Fitting a nanobody to a DUF1292 protein

A lysine sits in a loop just past a short strand of our target, a DUF1292 domain-containing protein from a Mollicutes bacterium. Its charged tip and long hydrocarbon stem offer a binder two kinds of chemistry, next to strands bearing leucine, valine and threonine.

The target sequence: MKINVNDVITLKDNRQFLVLSDTIYNETRYLYIIELTEEGQEIVDNVKIVKEVVTGDGSKLVTVTDYDEIDYVKEALVESLDKNELI

The starting nanobody (VHH): QVQLVESGGGLAKPGGSLRLSCVATGTSISIKVMGWYRQAPGKDRELVAEIFRDGTTNYADSVKGRFTISRDDAKNAVYLQMSDLKSEDTAVYYCNIYDDDGGHPDELVIVYWGQGTRVTVSS

A model of the two together, with the target as the first chain:
């Protein structure tokens, strides 16, 4: 299963996230995602960094909680946001 | 691209039977959890049945003994055999698929849904 920038993904608990940007660091793909609320509220202060973990038949997303790992990728993910918006 | 296509819905009489099918493309179901949910007008979507990778099943109390979920990994399909249908079974039935490897506490469990198939049980 391939997840692309600008995709909306739906979780089992019915939360939805928009994929804002991605980057590759150390051969691992990281995604910057933002939670979408149900109708009537678009602004969400719930941004997450997740990484793609390859499985046999596709991939899964795991939240990155390690501070050093976040530090390595956050600037690149934010910079990719700016490029996406200008284009 | 994961796609789920439901079929087999239609009109039934009380006490009748229908068999729903859900065929997946873009992924193998053999390592996934597959499920059936339903949504009646004005109500929330509710679980009907799930079948896990190891073949174990979970049913809503309202359908136990009447509905049977099964899978055919070779056809990449999941089925819902519905028997002894009642008017309260009227709903749009949706198939879903997700990974449940039970392992990673930080995993985002992504779910994919089909477009639904309508079941109407006439009173």
């Amino acid at each position: 299963m391939k997840i692309n920038v600008n995709d909306v993904i739906t979780l089992k608990d019915n939360r939805q996230f928009l994929v804002l940007s991605d980057t590759i660091y150390n051969e691992t793909r990281y995604l910057y995602i933002i939670e979408l609320t149900e109708e009537g509220q678009e602004i969400v202060d719930n941004v997450k960094i997740v990484k793609e973990v390859v499985t046999g038949d596709g991939s899964k997303l795991v939240t990155v909680t390690d501070y050093d790992e976040i530090d390595y990728v956050k600037e690149a993910l934010v910079e990719s946001l700016d490029k996406n918006e200008l284009i | 691209q994961v796609q789920l296509v439901e079929s087999g819905g239609g009109l039934a009489k009380p006490g009748g039977s229908l068999r729903l099918s859900c065929v997946a493309t873009g992924t193998s179901i053999s390592i996934k959890v597959m499920g059936w949910y339903r949504q009646a007008p004005g109500k929330d979507r509710e679980l009907v049945a799930e079948i896990f990778r190891d073949g174990t099943t979970n049913y809503a109390d309202s359908v136990k003994g009447r509905f049977t979920i099964s899978r055919d990994d070779a056809k990449n399909a999941v089925y819902l055999q519905m028997s002894d249908l009642k008017s309260e079974d009227t709903a749009v039935y949706y198939c879903n698929i997700y990974d449940d490897d039970g392992g990673h506490p930080d995993e985002l469990v992504i779910v994919y849904w089909g477009q639904g198939t309508r079941v109407t049980v006439s009173s």

Numbering runs sequentially along each chain, without an antibody scheme. Every structure and outcome here is computed, with each effect coming from a comparison of predicted interfaces rather than a measurement.

The lysine is target K12. At the start, the binder's CDR3 loop pairs backbone to backbone with the target: D106 with T63, L108 with L61, V109 with K12 and V111 with T10. Binder D101 and E107 form salt bridges to target K60, while binder V2 and Y112 rest against target M1. Each variant is built on the best design so far and compared with it.

1. Q: What does S28T/I110N do? A: The variant ranks far lower, and the starting design stays. Binder S28, in CDR1, had a backbone hydrogen bond to target D57, and I110, in CDR3, lay against target L61. The new complex cannot be placed reliably. A polar asparagine probably suits that leucine poorly, though the two replacements are not tested separately.

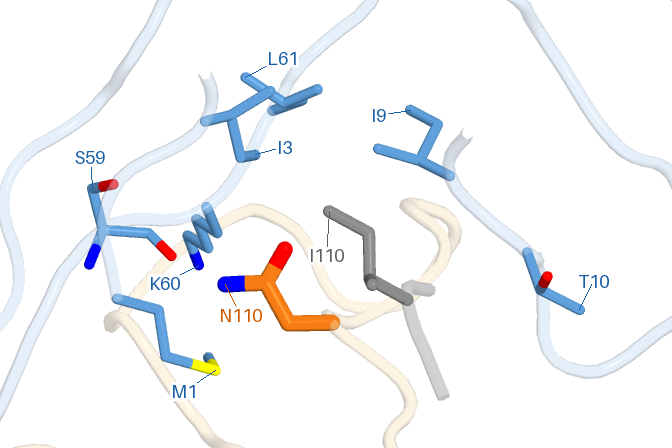
I110N laid onto the earlier pose near target I9, T10 and L61, with the old side chain gray, the new one orange and target residues blue. The close-ups each come from a single predicted structure, whose polar contacts are dashed; a bond that most other predictions lack is treated as absent in the text.

2. Q: How does D101N/D106L fare in CDR3? A: It is predicted to bind better and becomes the best design so far. Binder N101 gives up the salt bridge to target K60. L106 keeps the aspartate's backbone hydrogen bonds to target T63 and adds side-chain packing against T63 and T65. Threonines carry methyl groups that a leucine can cover, which may outweigh the lost charge pair.

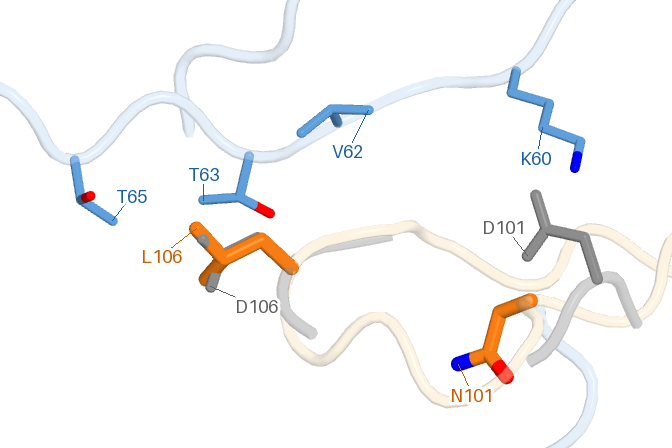
D106L and D101N with target K60, V62, T63 and T65.

3. Q: What happens with I31Y/N96S? A: Predicted affinity decreases, so neither replacement is kept. In CDR1, binder I31 rested on target D57, which the tyrosine only grazes. In CDR3, S96 loses the asparagine's faint contact with target K12. Binder Y37, in the framework, also loses a hydrogen bond to K12, and V111 stops packing on target T10 and L11, suggesting a wider loosening.

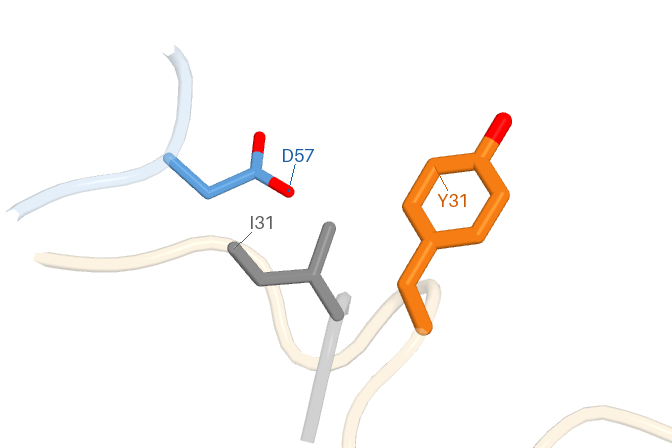
I31Y beside target D57.

4. Q: What about S30R/R53K, in CDR1 and CDR2? A: The ranking is essentially unchanged, and the best design so far stays. Neither binder position has a consistent contact with the target before or after, which probably explains the indifference.

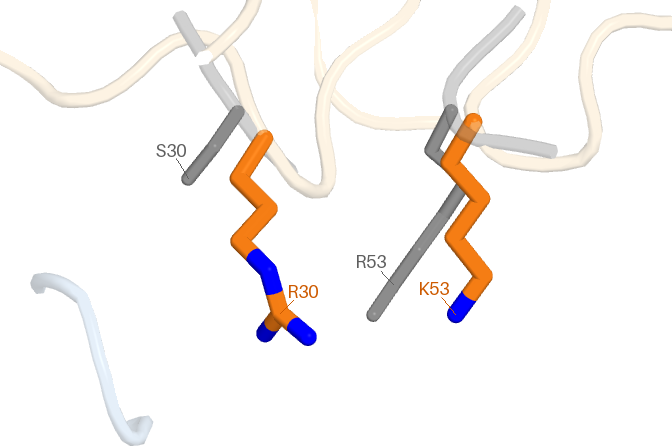
S30R and R53K, with no target residue near enough to be drawn.

5. Q: Where does I31F/Y98W/V109E land? A: The calculation favors it, and all three replacements are carried forward. Binder F31 lies against target D57 as the isoleucine did. W98, in CDR3, takes over the tyrosine's packing on target K12, and its broader ring may cover the lysine's stem better. E109 keeps the backbone bond to K12 but loses the valine's packing. Its negative charge might suit the lysine, although no salt bridge appears. No single replacement can claim the gain.

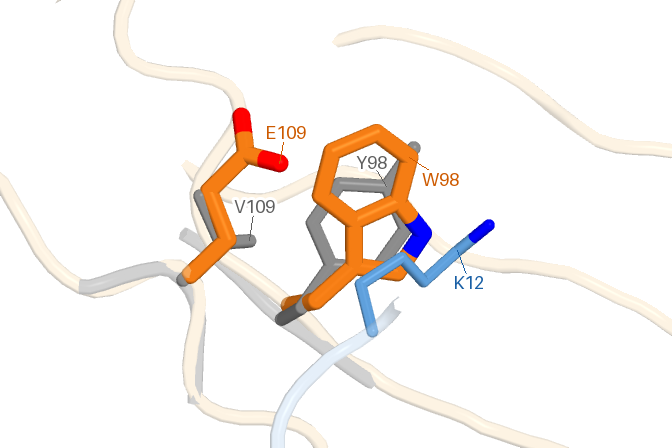
V109E and Y98W around target K12.

6. Q: How does the design respond to T27V/L108Y/I110F? A: It is predicted to bind much worse and is set aside. Binder T27, in CDR1, had no lasting target contact, but L108 sat against target L11 and L61, and I110 against I9 and L61. No dependable binding arrangement emerges for the variant. Two aromatic rings may be too bulky for this hydrophobic patch.

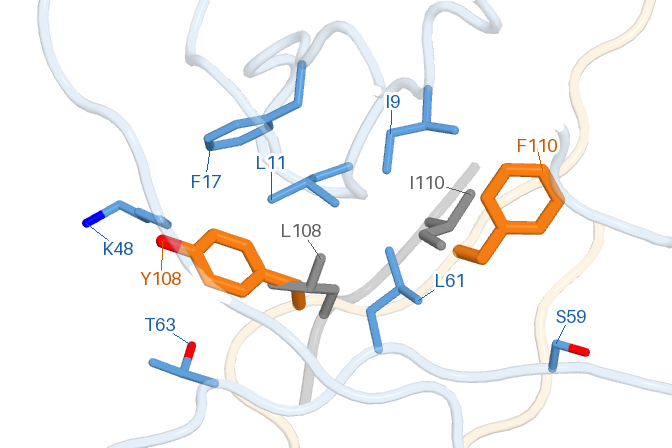
L108Y and I110F with target I9, L11, F17 and L61.

7. Q: What comes of K32N/L106P/I110V? A: Predicted affinity decreases sharply, and the variant is dropped. Proline has no backbone NH to donate, and binder P106 loses the hydrogen bonds and packing with target T63. The shorter V110 merely brushes target I9, T10, L11 and L61, while N32, in CDR1, trades a faint contact with target D57 for one with M1.

The loop appears to slip. Binder L108 loses its backbone bond to target L61 and gains packing on V50, and binder E107 leaves target K60 for K48 and T63. These new contacts evidently do not make up for the broken strand pairing.

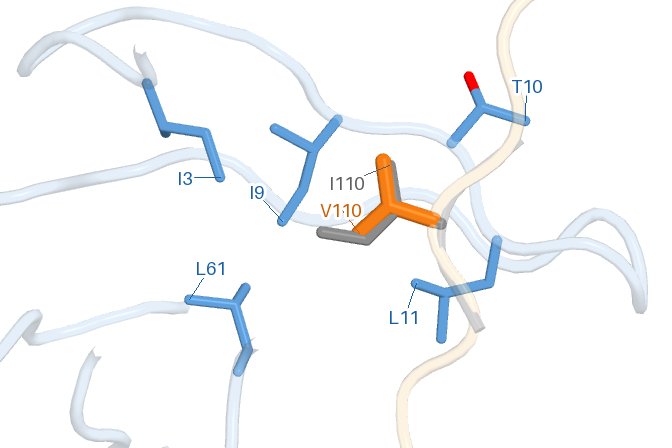
I110V among target I9, T10, L11 and L61.

8. Q: What is the effect of S30R/D99N/H104N/E107V? A: The variant ranks higher and becomes the best design so far. Binder V107 exchanges the glutamate's salt bridge to target K60 for light contact with K60, L61 and V62. N99 loses a marginal contact with K60, and positions 30 and 104 have no steady target contact either way. The contacts do not explain the gain well. One possibility is that valine, which favors strand conformations, steadies this stretch of CDR3.

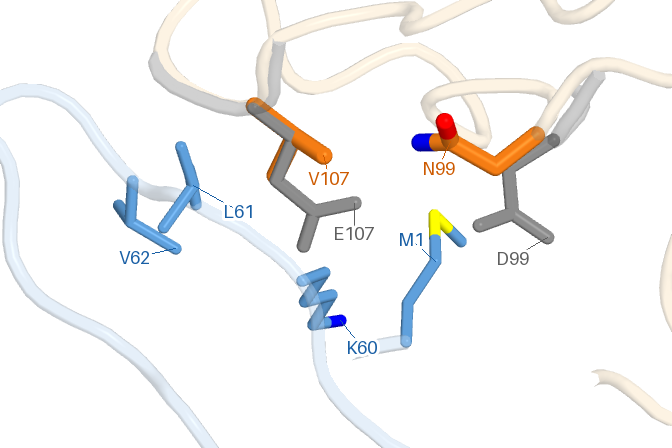
E107V and D99N with target K60, L61 and V62.

9. Q: How does W98A/L108F compare? A: It is disfavored by the calculation and not kept. Binder F108 retains the leucine's contacts with target L11 and L61 and also reaches F17, I33 and V50. A98, however, scarcely reaches target K12, and binder Y37 loses its hydrogen bond to that lysine, although binder E50 gains a salt bridge to it. Uncovering K12 may cost more than the extra packing returns, but phenylalanine's own effect is unresolved.

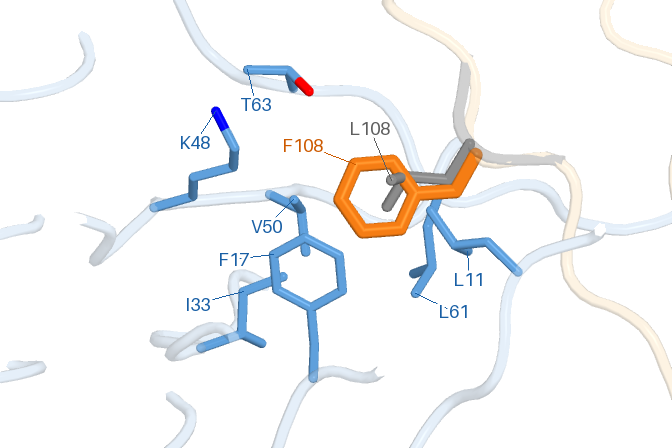
L108F among target L11, F17, I33, V50 and L61.

10. Q: What does L106M/I110S/V111M bring? A: It ranks much lower, leaving the best design so far in place. Binder L106 held target T63, I110 lay on L61, and V111 paired with T10 while packing against T10, L11 and K12. The prediction settles on no trustworthy complex. Serine removes hydrophobic bulk and methionine lacks valine's compact branching, either of which could weaken this strand.

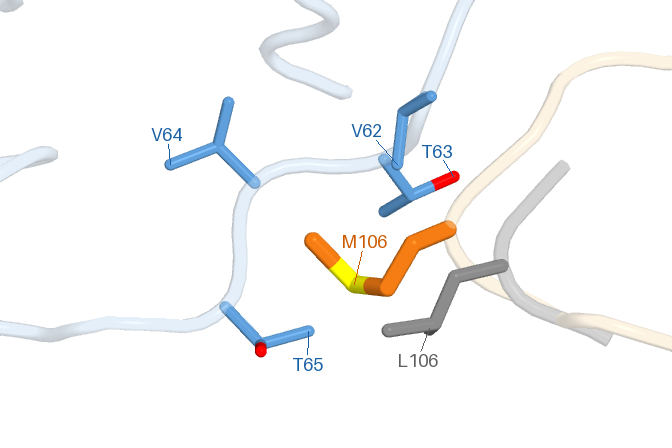
L106M laid onto the earlier pose beside target V62, T63 and T65.

11. Q: And W98M/Y112H, both in CDR3? A: This variant is predicted to bind worse and is discarded. Binder M98 still packs against target K12, and H112 against target M1, but both side chains are smaller than those they replace. Binder E109 gains packing on K12, while Y37 loses its hydrogen bond there. That bond also disappeared with alanine at 98, so the large ring may help position the lysine.

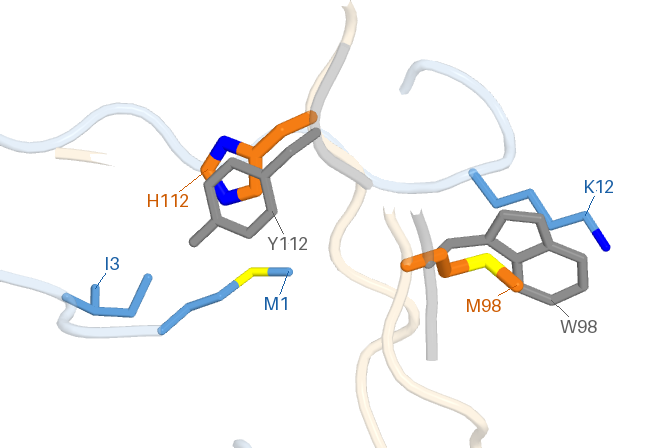
Y112H and W98M with target M1, I3 and K12.

12. Q: Where does L106M/L108G leave the design? A: The calculation strongly disfavors it, and both leucines stay. Binder L106 packed on target T63 and L108 on L11 and L61, but the variant's position on the target is too uncertain to read. Glycine removes a hydrophobic side chain and loosens the backbone, making it the likelier cause, though methionine is never tried alone.

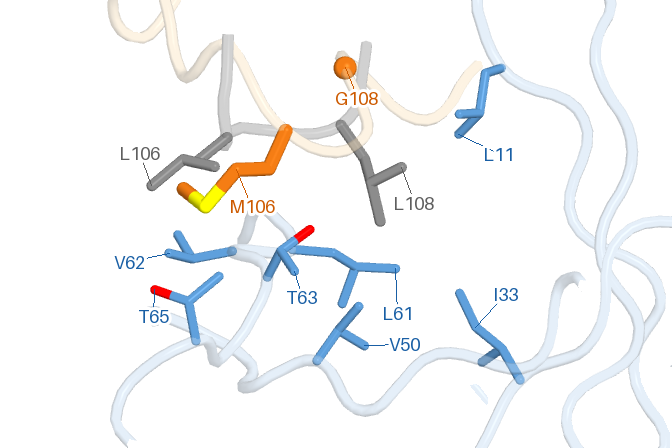
L106M and L108G with target L11, V50, L61 and T63.

13. Q: What follows from S28G/L106F/V107M/Y112F? A: Predicted affinity decreases, and nothing is carried forward. Binder F106 keeps the backbone bonds and packs on target T63 and T65, while M107 settles against target K60 and V62. Position 28 has no regular contact before or after. F112 loses the tyrosine's hold on target M1, as does binder V2, although binder I29 moves onto it. Binder F31 also leaves target D57. These peripheral losses may outweigh the added packing.

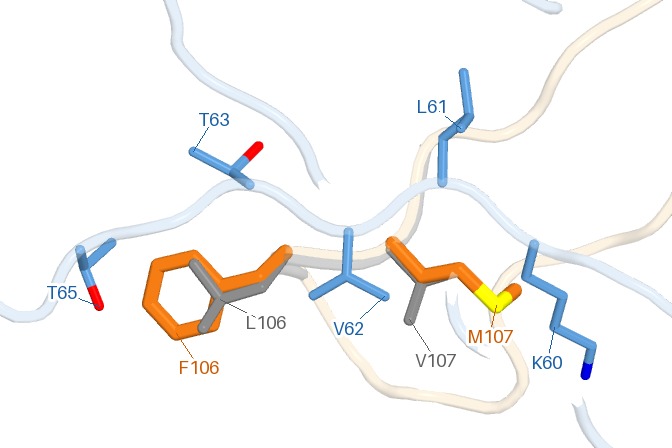
L106F and V107M with target K60, V62, T63 and T65.

14. Q: What does the calculation make of V107L/I110L? A: The variant ranks lower and is not adopted. Binder L107 packs against target K60, which valine only skimmed, and L110 contacts target I9 and L11 as well as L61. Added contact does not explain a decline. Both replacements remove branching next to the backbone, which may make the strand shape less favorable.

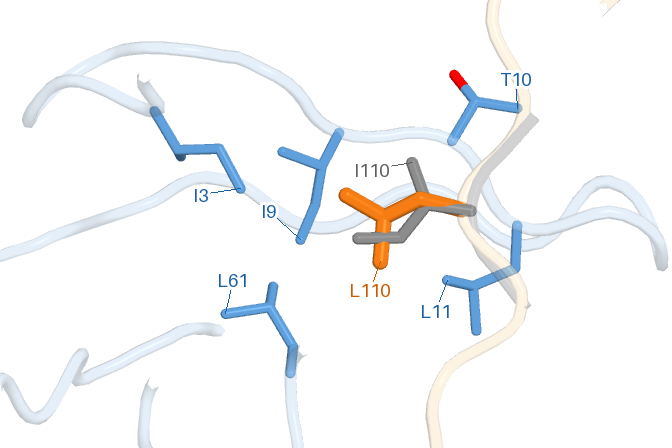
I110L among target I9, L11 and L61.

15. Q: How does F31I/L106I/E109D/V111D turn out? A: It is predicted to bind far worse and is rejected. Binder F31 rested on target D57, L106 on T63, and E109 paired with the backbone of K12. With no reliable model of the new complex, their fate is unclear. V111D is a plausible culprit, since it puts a charge where valine packed against target T10, L11 and K12.

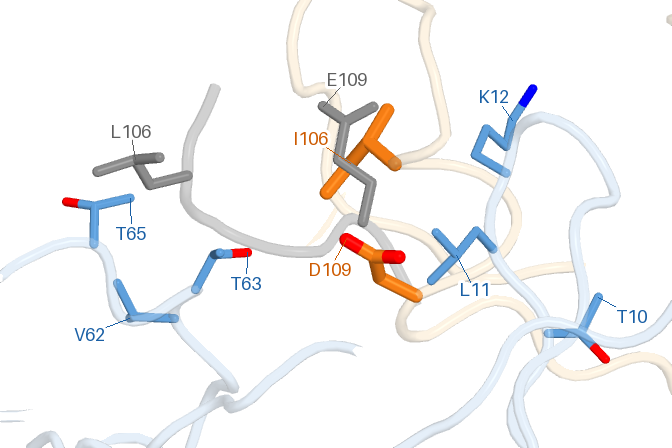
E109D and L106I laid onto the earlier pose near target K12, T63 and T65.

16. Q: What results from I110T/V111N? A: Predicted affinity decreases greatly, so the best design so far stands. Binder I110 covered target L61, and V111 covered T10, L11 and K12. The variant finds no convincing placement. Threonine keeps isoleucine's branching, but both new side chains are polar, suggesting that this stretch needs hydrophobic surface as well as shape.

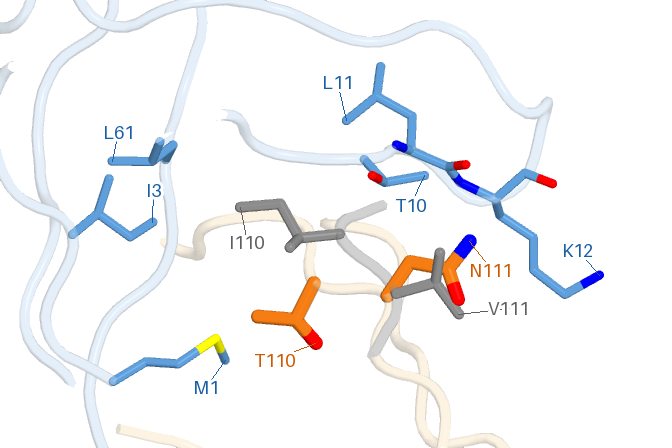
V111N and I110T laid onto the earlier pose near target T10, L11, K12 and L61.

The best design overall is variant 8, carrying S30R/I31F/Y98W/D99N/D101N/H104N/D106L/E107V/V109E. It ranks far above the start, and its interface is predicted with confidence.

The final sequence: QVQLVESGGGLAKPGGSLRLSCVATGTSIRFKVMGWYRQAPGKDRELVAEIFRDGTTNYADSVKGRFTISRDDAKNAVYLQMSDLKSEDTAVYYCNIWNDNGGNPLVLEIVYWGQGTRVTVSS

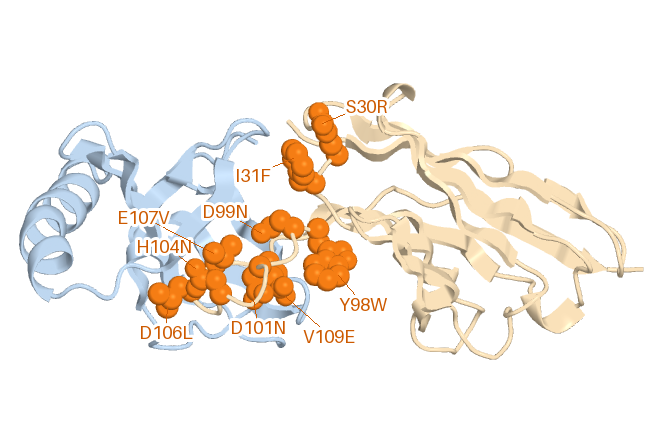
The whole final complex, with the target pale blue, the binder pale orange and side chains that differ from the start as orange spheres.

The predictions favor a CDR3 that pairs its backbone with target T63, L61, K12 and T10 through binder positions 106, 108, 109 and 111. They favor leucine at 106 over target T63, leucine at 108 against L11 and L61, isoleucine at 110 on L61, and valine at 111 against T10, L11 and K12. Every variant that altered 108, 110 or 111 ranks lower, though always with more than one replacement involved.

Around that core, the favored design meets target K12 with W98 and Y37, target M1 with V2 and Y112, and target D57 with F31. Valine serves at 107 and glutamate at 109, and salt bridges to target K60 appear dispensable. The predictions argue against polar or charged side chains at 110 and 111, proline at 106, glycine at 108, a smaller residue at 98, and paired aromatics at 108 and 110. Extra packing alone does not ensure a better predicted fit to this target.